# Editing a nanobody against a TnsA domain

The target was a TnsA endonuclease N-terminal domain-containing protein from Endozoicomonas montiporae.

Target sequence: MGMHLATESPNEFNFAEFLEADSRVRGFISQPQTITYDLYQIGHQYTADFLVDFYIFKPTFYEIKPKGFEMSEEEEDKFYEIEKTFNDMDFNFILVTGDYIEKGLV

Starting nanobody, numbered sequentially rather than by an antibody scheme: EVQLLESGGGLVQPGGSLRLSCAASGRTKLLKNYGWFRQAPGKGREFVATILVNDGIAYYGDSVKGRFTISRDNSKNTAYLQMNSLRAEDTAVYYCAAVRPYPFGATRPEQYAYWGQGTQVTVSS

This is the structural model for those sequences.
């Protein structure tokens, strides 16, 4: 029996089920630690949807977005700064949309 | 939107080398994987190589391991495929692809959201 997580959407539930089945995944948690990042010289807090621990890859933080999600320029800048913040701590950051999860393309 | 433009294809003798480039433009900040695929006439697209932007970890198809090297320059949003020891069976149209996959490896064409127009590589004596 795999770990049961409180998820906020069907896409997050589907992603968690995929992680449970993947042999490369050592473990994962939902709602991992909050970080701070700067956007336009203003400090912000951010919490990813998942932190995934792998046997051979860097620990990776995931943001799950709904199918058809479209990013504004400000959102693009936001997630770019978030990614840089995680990369500076030697973590990966990946944003995944629901259409990829639904098709099993993750 | 992201556009990919391949270059560097051409005609080369067996045993020769070519270097393909794939320049990404548009909304490139969050691209996470570059891949190379190839398609010979009458065949499906064959996985050649993929590279994880953040880790620099690369995966190769069995037919090209040891001969081809994928790399990327994140400051230029460009991926490269160095092809050495070329053989007649490497003749194909080579396609660059890009996407935001997680690190389980993106070896299937369906995993890629953006595709270039292709560049012809012909290996013949």
């Amino acid at each position: 029996m795999g770990m049961h997580l409180a998820t906020e959407s069907p896409n997050e539930f589907n992603f968690a089920e995929f992680l449970e089945a993947d042999s490369r995944v050592r473990g994962f948690i939902s709602q991992p630690q909050t970080i701070t990042y700067d956007l336009y010289q203003i400090g912000h807090q951010y919490t990813a949807d998942f932190l995934v621990d792998f046997y051979i890859f860097k620990p990776t933080f995931y943001e799950i977005k709904p199918k058809g999600f479209e990013m504004s320029e400000e959102e693009e800048d936001k997630f770019y700064e978030i990614e840089k913040t995680f990369n500076d701590m030697d973590f990966n950051f990946i944003l995944v949309t629901g259409d990829y999860i639904e098709k099993g393309l993750v | 939107e992201v556009q990919l433009l391949e270059s560097g294809g051409g005609l080369v003798q067996p045993g020769g080398s070519l270097r393909l480039s794939c320049a990404a433009s548009g909304r490139t900040k969050l691209l996470k994987n570059y891949g190379w695929f190839r398609q010979a006439p009458g065949k499906g697209r064959e996985f050649v190589a993929t590279i994880l932007v953040n880790d620099g970890i690369a995966y190769y198809g069995d037919s090209v391991k040891g001969r081809f090297t994928i790399s990327r320059d994140n400051s230029k949003n460009t991926a490269y495929l160095q092809m050495n020891s070329l053989r007649a069976e490497d003749t194909a149209v080579y396609y660059c692809a890009a996407v935001r996959p997680y690190p389980f490896g993106a070896t299937r064409p369906e995993q890629y959201a953006y595709w270039g127009q292709g560049t012809q590589v012909t290996v013949s004596s």

Every structure and binding outcome here was computed, and none was measured in an experiment.

Mutant 1. L30Y+R100E+P103Y had lower predicted affinity than the starting design, which served as the template. In the binder's CDR1, Leu30 had packed against the target's Met71, Glu76, Phe79 and Tyr80. In CDR3, Arg100 had no consistent contact and Pro103 only grazed target Ile94. The mutant could not be placed reliably on the target, and the two bulkier rings and the charge reversal could not be judged separately.

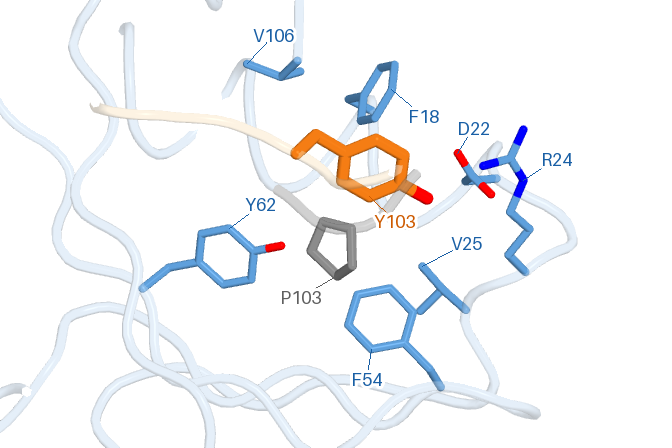
P103Y laid onto the earlier design's pose near target Arg24, Phe54, Tyr62 and Val106, with the old side chain gray, the new one orange and target residues blue. In every panel, a dashed line is a polar contact in that particular model; the text counts only contacts that most of the models share.

Mutant 2. R27Y scored below the template. The binder's Arg27, in CDR1, had hydrogen-bonded to the backbone of target Met71 and rested against Glu76. With tyrosine, no dependable pose emerged. A rigid, neutral ring probably could not replace a flexible, positively charged hydrogen-bond donor beside this acidic surface.

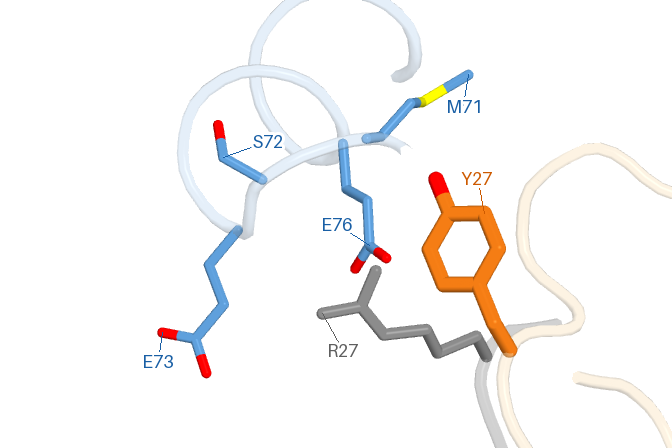
R27Y beside target Met71, Ser72, Glu73 and Glu76.

Mutant 3. The predicted effect of D55S+F104I+Y112F was negative. The binder's Phe104, in CDR3, had packed against target Phe54, whereas Asp55 in CDR2 and Tyr112 in CDR3 made only glancing contacts. Losing the aromatic pairing was a plausible cause, but the mutant's position was uncertain and any of the edits could have contributed.

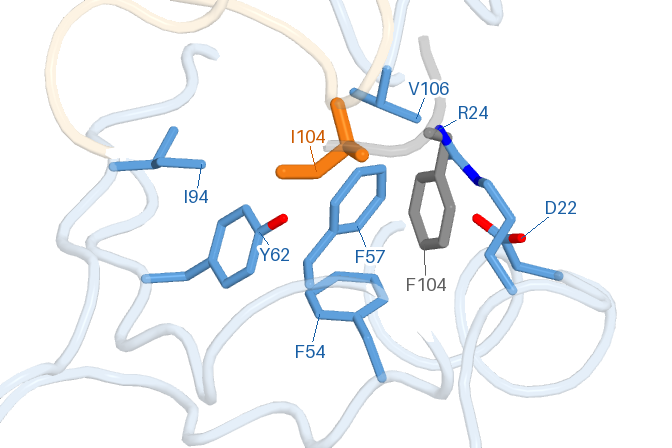
F104I near target Phe54, Phe57, Tyr62 and Ile94.

Mutant 4. With R27Q+L30D+Y59L, predicted affinity was lower. The binder lost the charge of Arg27, gained a carboxylate where Leu30 had met a largely hydrophobic patch, and gave up the CDR2 ring that had lain against target Phe57. No trustworthy complex was obtained to show which change mattered most.

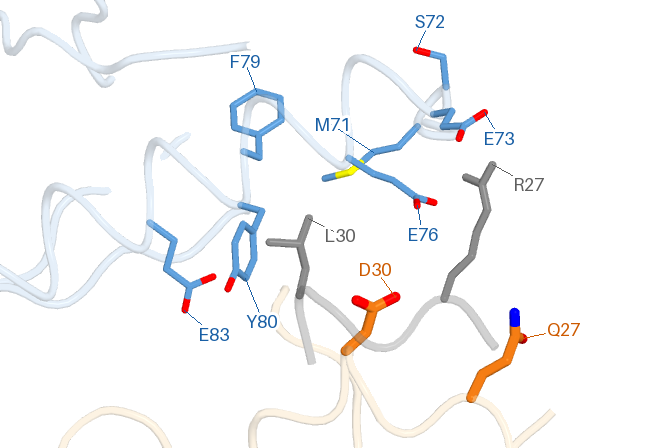
L30D and R27Q near target Met71, Glu76, Phe79 and Tyr80.

Mutant 5. I57S+R100Q+G105A scored above the template and replaced it. Binder positions 57 in CDR2 and 105 in CDR3 had no persistent target contact before or after, while the new Gln100 brushed target Met71 and Leu95. Elsewhere, the backbones of binder Thr28 and Lys29 gained hydrogen bonds to target Glu76, and that of Ala113 gained one to target Tyr100. Hydrogen bonds from binder Asn54 to target Glu83 and from binder Gln111 to target Leu105 disappeared. The binder seemed to have settled differently, though no single edit could be credited.

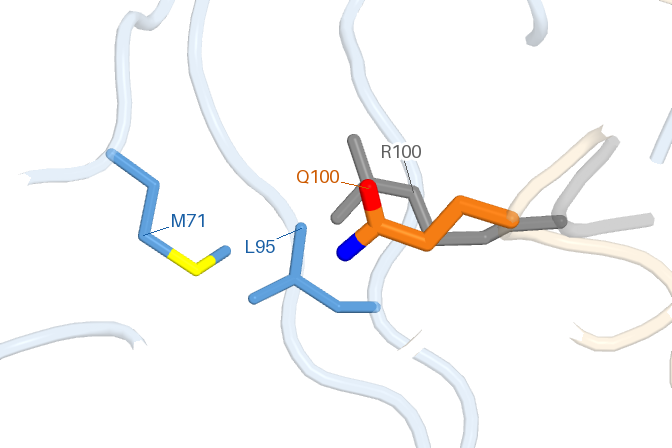
R100Q beside target Met71 and Leu95.

Mutant 6. R27M lowered predicted affinity relative to the new template. There, the binder's Arg27 hydrogen-bonded to the backbones of target Met71 and Ser72 and packed against Ser72, Glu73 and Glu76. Methionine lay against all four residues but made neither hydrogen bond, and a new contact between binder Lys32 and target Ile94 did not compensate. Filling the space was apparently not enough without arginine's charged, hydrogen-bonding tip.

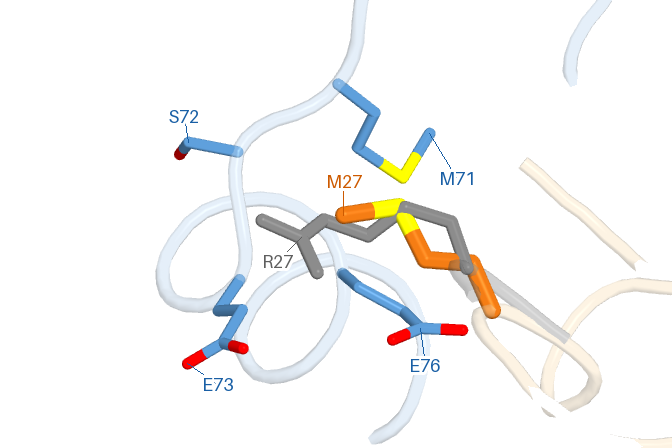
R27M beside target Met71, Ser72, Glu73 and Glu76.

Mutant 7. L30F+Q100I+Q111W scored far below the template. The binder's Leu30 had nestled against target Met71, Phe79 and Tyr80, while the two CDR3 glutamines made only light contacts. All three replacements were hydrophobic, and two were large rings. Crowding may have outweighed any extra burial, but there was no reliable pose in which to check.

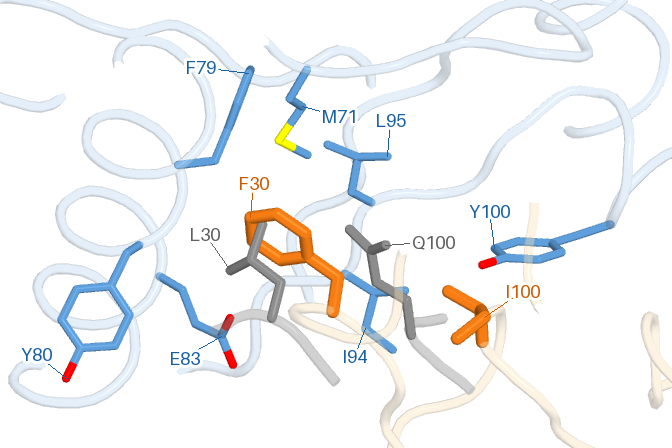
L30F and Q100I near target Met71, Phe79, Tyr80 and Leu95.

Mutant 8. For L30M, the predicted effect was negative. The binder's new methionine touched the same target residues as leucine had, Met71, Phe79 and Tyr80, so the contacts did not explain the drop. Leucine's branched shape may simply have fitted better than a longer, more flexible chain.

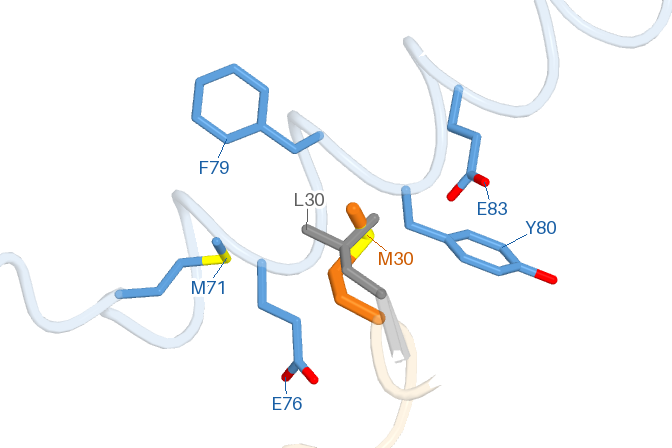
L30M among target Met71, Phe79 and Tyr80.

Mutant 9. L30D gave much lower predicted affinity. Where the binder's leucine had covered target Met71, Phe79 and Tyr80, aspartate left no credible bound arrangement. Burying a carboxylate is costly, and target Glu76 and Glu83 nearby could have repelled it. Together with L30M, this suggested that the site needed both hydrophobicity and a particular shape.

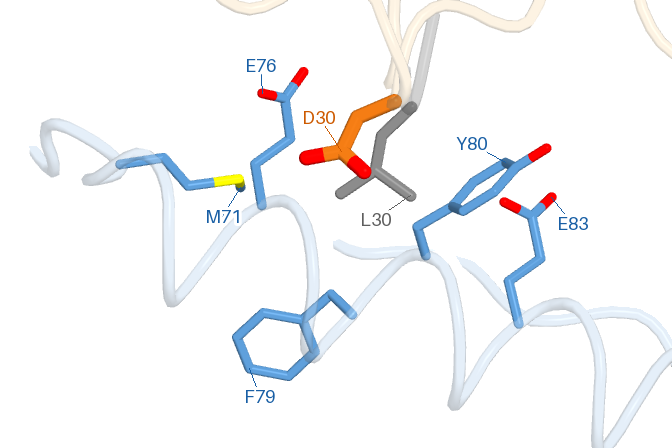
L30D laid onto the earlier design's pose near target Met71, Glu76, Phe79, Tyr80 and Glu83.

Mutant 10. K29G+L30Y+Y102T had a strongly negative predicted effect. The binder's Lys29 had formed a salt bridge with target Asp77 and packed against Glu76 and Tyr80, which glycine has no side chain to do. Leu30 was enlarged as well, and CDR3's Tyr102, then only skimming target Leu105 and Val106, was shortened. The pose became uncertain, possibly because two neighbouring CDR1 contacts were disturbed at once.

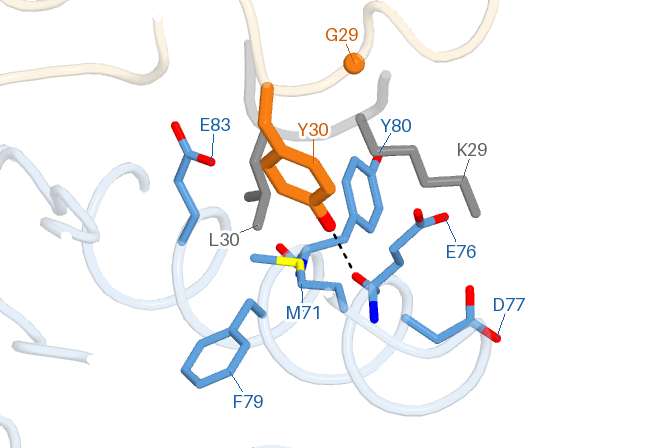
L30Y and K29G near target Glu76, Asp77, Phe79 and Tyr80.

Mutant 11. P101L+Y112W+A113G, all in CDR3, scored below the template. The binder's Pro101 had packed against target Val96 and Tyr100, and leucine met Tyr100 and Val106 instead. Binder Trp112 lost the old tyrosine's faint contact with target Tyr100, while Gly113 lost alanine's packing and backbone hydrogen bond there. New contacts from binder Lys32 to target Phe93 and from binder Tyr102 to target Phe54 did not make up the difference. A looser hold on target Tyr100 was one possible explanation.

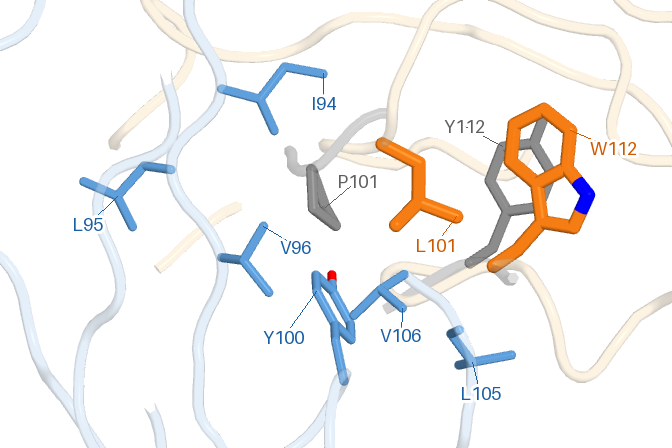
P101L and Y112W near target Val96, Tyr100 and Val106.

Mutant 12. Predicted affinity was far lower for R27S+L30I+Q100W. At binder position 27, serine was probably too short to reach the target backbone as arginine had. Isoleucine shifted the branch point of Leu30, and tryptophan added bulk where binder Gln100 had lightly touched target Met71 and Leu95. With no well-defined complex, these effects could not be untangled.

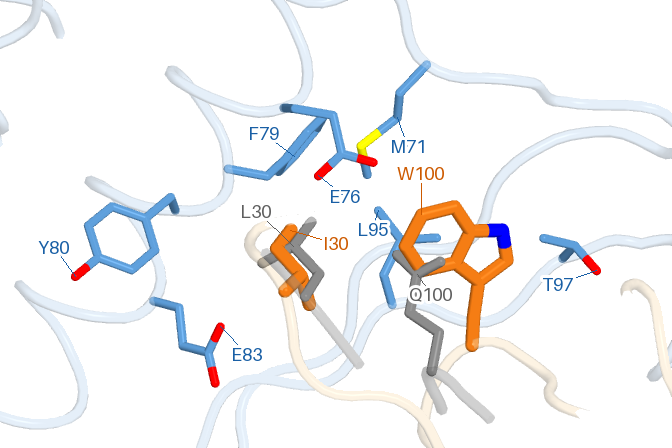
L30I and Q100W near target Met71, Phe79, Tyr80 and Leu95.

Mutant 13. R27K+Y102R+Y112F had a negative predicted effect. The binder's Lys27 kept the hydrogen bond to target Met71 but lost the one to Ser72, along with the packing on Glu73. Binder Arg102 made more contact than tyrosine had, lying against target Tyr100 and Val106 and hydrogen-bonding to the Leu105 backbone, while Phe112 still only grazed Tyr100. Binder Pro101 and Glu110 lost their packing on target Tyr100 and Leu105, respectively. The result hinted that charge alone could not replace Arg27, although the edit was not isolated.

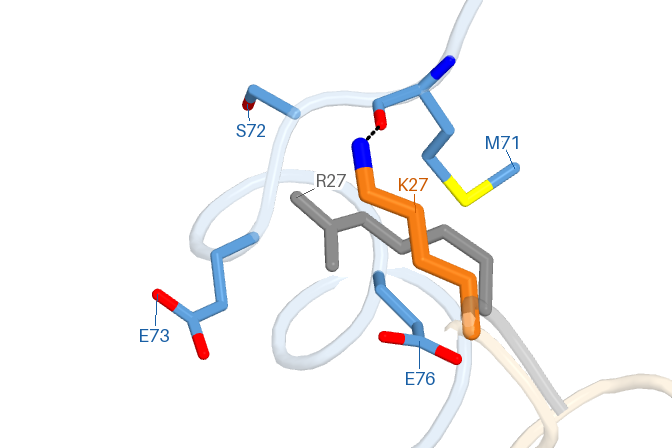
R27K beside target Met71, Ser72, Glu73 and Glu76.

Mutant 14. P101V gave much higher predicted affinity and became the template. The binder's valine kept proline's packing on target Tyr100 but not on Val96, and binder Glu110 lost its packing on target Leu105. The gains lay elsewhere: binder Gln100 hydrogen-bonded to the backbone of target Leu95, Lys32 packed against target Ile94, and Leu30 reached target Glu83. Replacing proline frees the backbone, which may have let CDR3 settle against the target's strand. Leucine would also have freed it, but mutant 11 carried other edits, so valine's compact shape may or may not have mattered.

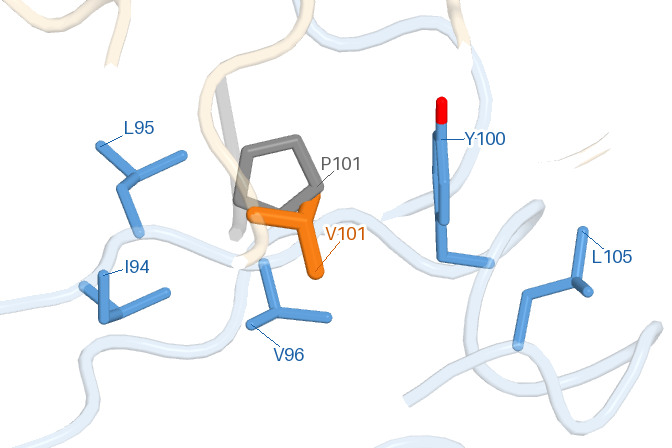
P101V near target Ile94, Leu95, Val96 and Tyr100.

Mutant 15. G26P+K29P+F104L scored far below the new template. Proline at binder position 29 removed both the charge that paired with target Asp77 and the backbone NH available to bond with Glu76. A second proline, replacing Gly26 at the edge of the interface, probably constrained CDR1 further. Binder Phe104, which lay against target Phe57 in this template, also lost its ring. The mutant had no convincing placement, leaving each edit's share unknown.

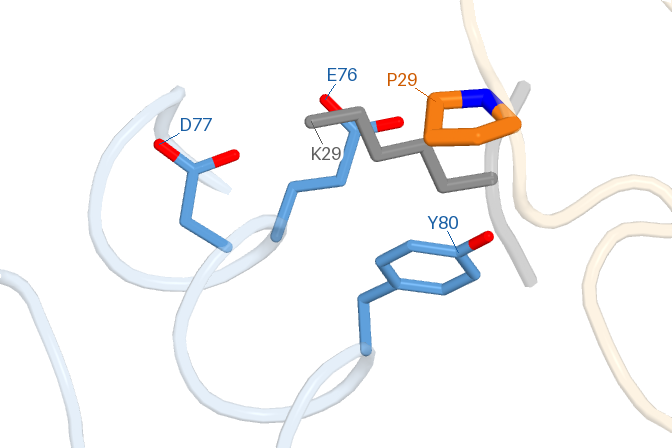
K29P laid onto the earlier design's pose beside target Glu76, Asp77 and Tyr80.

Mutant 16. The predicted effect of Y102V+F104I+R108Y was strongly negative. In this template, the binder's Tyr102 packed against target Tyr100, Leu105 and Val106 and hydrogen-bonded to the Leu105 backbone. Phe104 met target Phe57, while Arg108 hardly reached Leu105. Trading two CDR3 rings for smaller branched side chains may have removed too much contact, although the pose was too uncertain to confirm this.

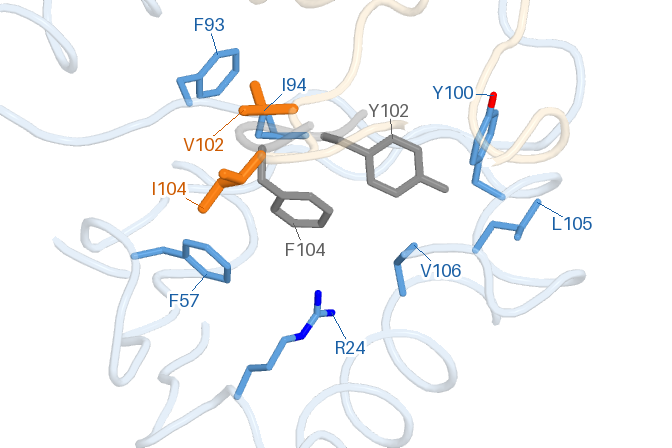
Y102V and F104I laid onto the earlier design's pose near target Phe57, Tyr100, Leu105 and Val106.

Mutant 17. G26H+R27N+T28Q lowered predicted affinity sharply. This stretch of the binder's CDR1 had held the target's Met71 and Ser72 backbones through Arg27, and Glu76 through the Thr28 backbone. Asparagine lacks arginine's reach and charge, and the larger neighbours may have reshaped the loop. No reliable pose remained to distinguish these possibilities.

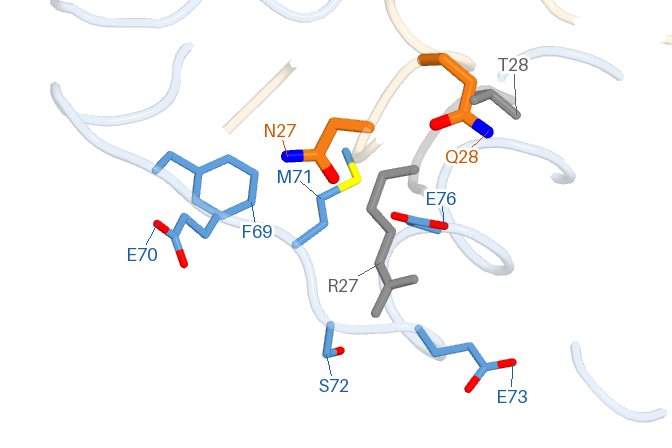
R27N and T28Q near target Met71, Ser72, Glu73 and Glu76.

The best design overall was mutant 14, which carried I57S+R100Q+P101V+G105A. Its predicted affinity was far higher than that of the starting design, and its interface was modelled with confidence.

Final sequence: EVQLLESGGGLVQPGGSLRLSCAASGRTKLLKNYGWFRQAPGKGREFVATILVNDGSAYYGDSVKGRFTISRDNSKNTAYLQMNSLRAEDTAVYYCAAVQVYPFAATRPEQYAYWGQGTQVTVSS

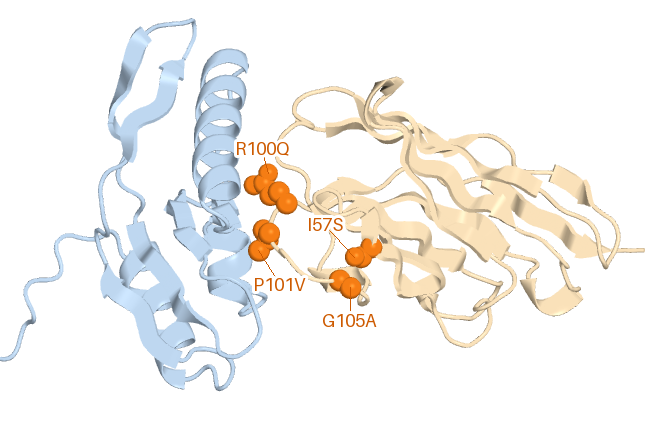
The whole final complex, with the target pale blue, the binder pale orange and side chains that differ from the start shown as orange spheres.

The predictions favored a binder that held two regions of this target. At the acidic helix and its preceding loop, they favored arginine at binder position 27 to bond with the target's Met71 and Ser72 backbones, and leucine at 30 to fit against Met71 and Phe79. Single edits supported both choices. The modelled contacts also pointed to lysines at binder positions 29 and 32, paired with target Asp77 and Glu83, and to backbone hydrogen bonds from positions 28 and 29 to target Glu76.

At the second region, around target Ile94, Leu95 and Tyr100, the predictions favored valine over proline at binder position 101, with Gln100 bonding to the target's Leu95 backbone. Binder Val99 and Ala113 also packed against target Tyr100, Pro103 met Ile94, and the aromatic Tyr102 and Phe104 covered the target's Leu105, Val106 and Phe57. Support for these neighbours of Val101 came only from contacts and combined edits.

The predictions argued most directly against replacing binder Arg27 or Leu30, especially with an acid at position 30. More tentatively, they disfavored prolines in CDR1, glycine at 29 or 113, and smaller aliphatic side chains in place of the CDR3 rings at 102 and 104.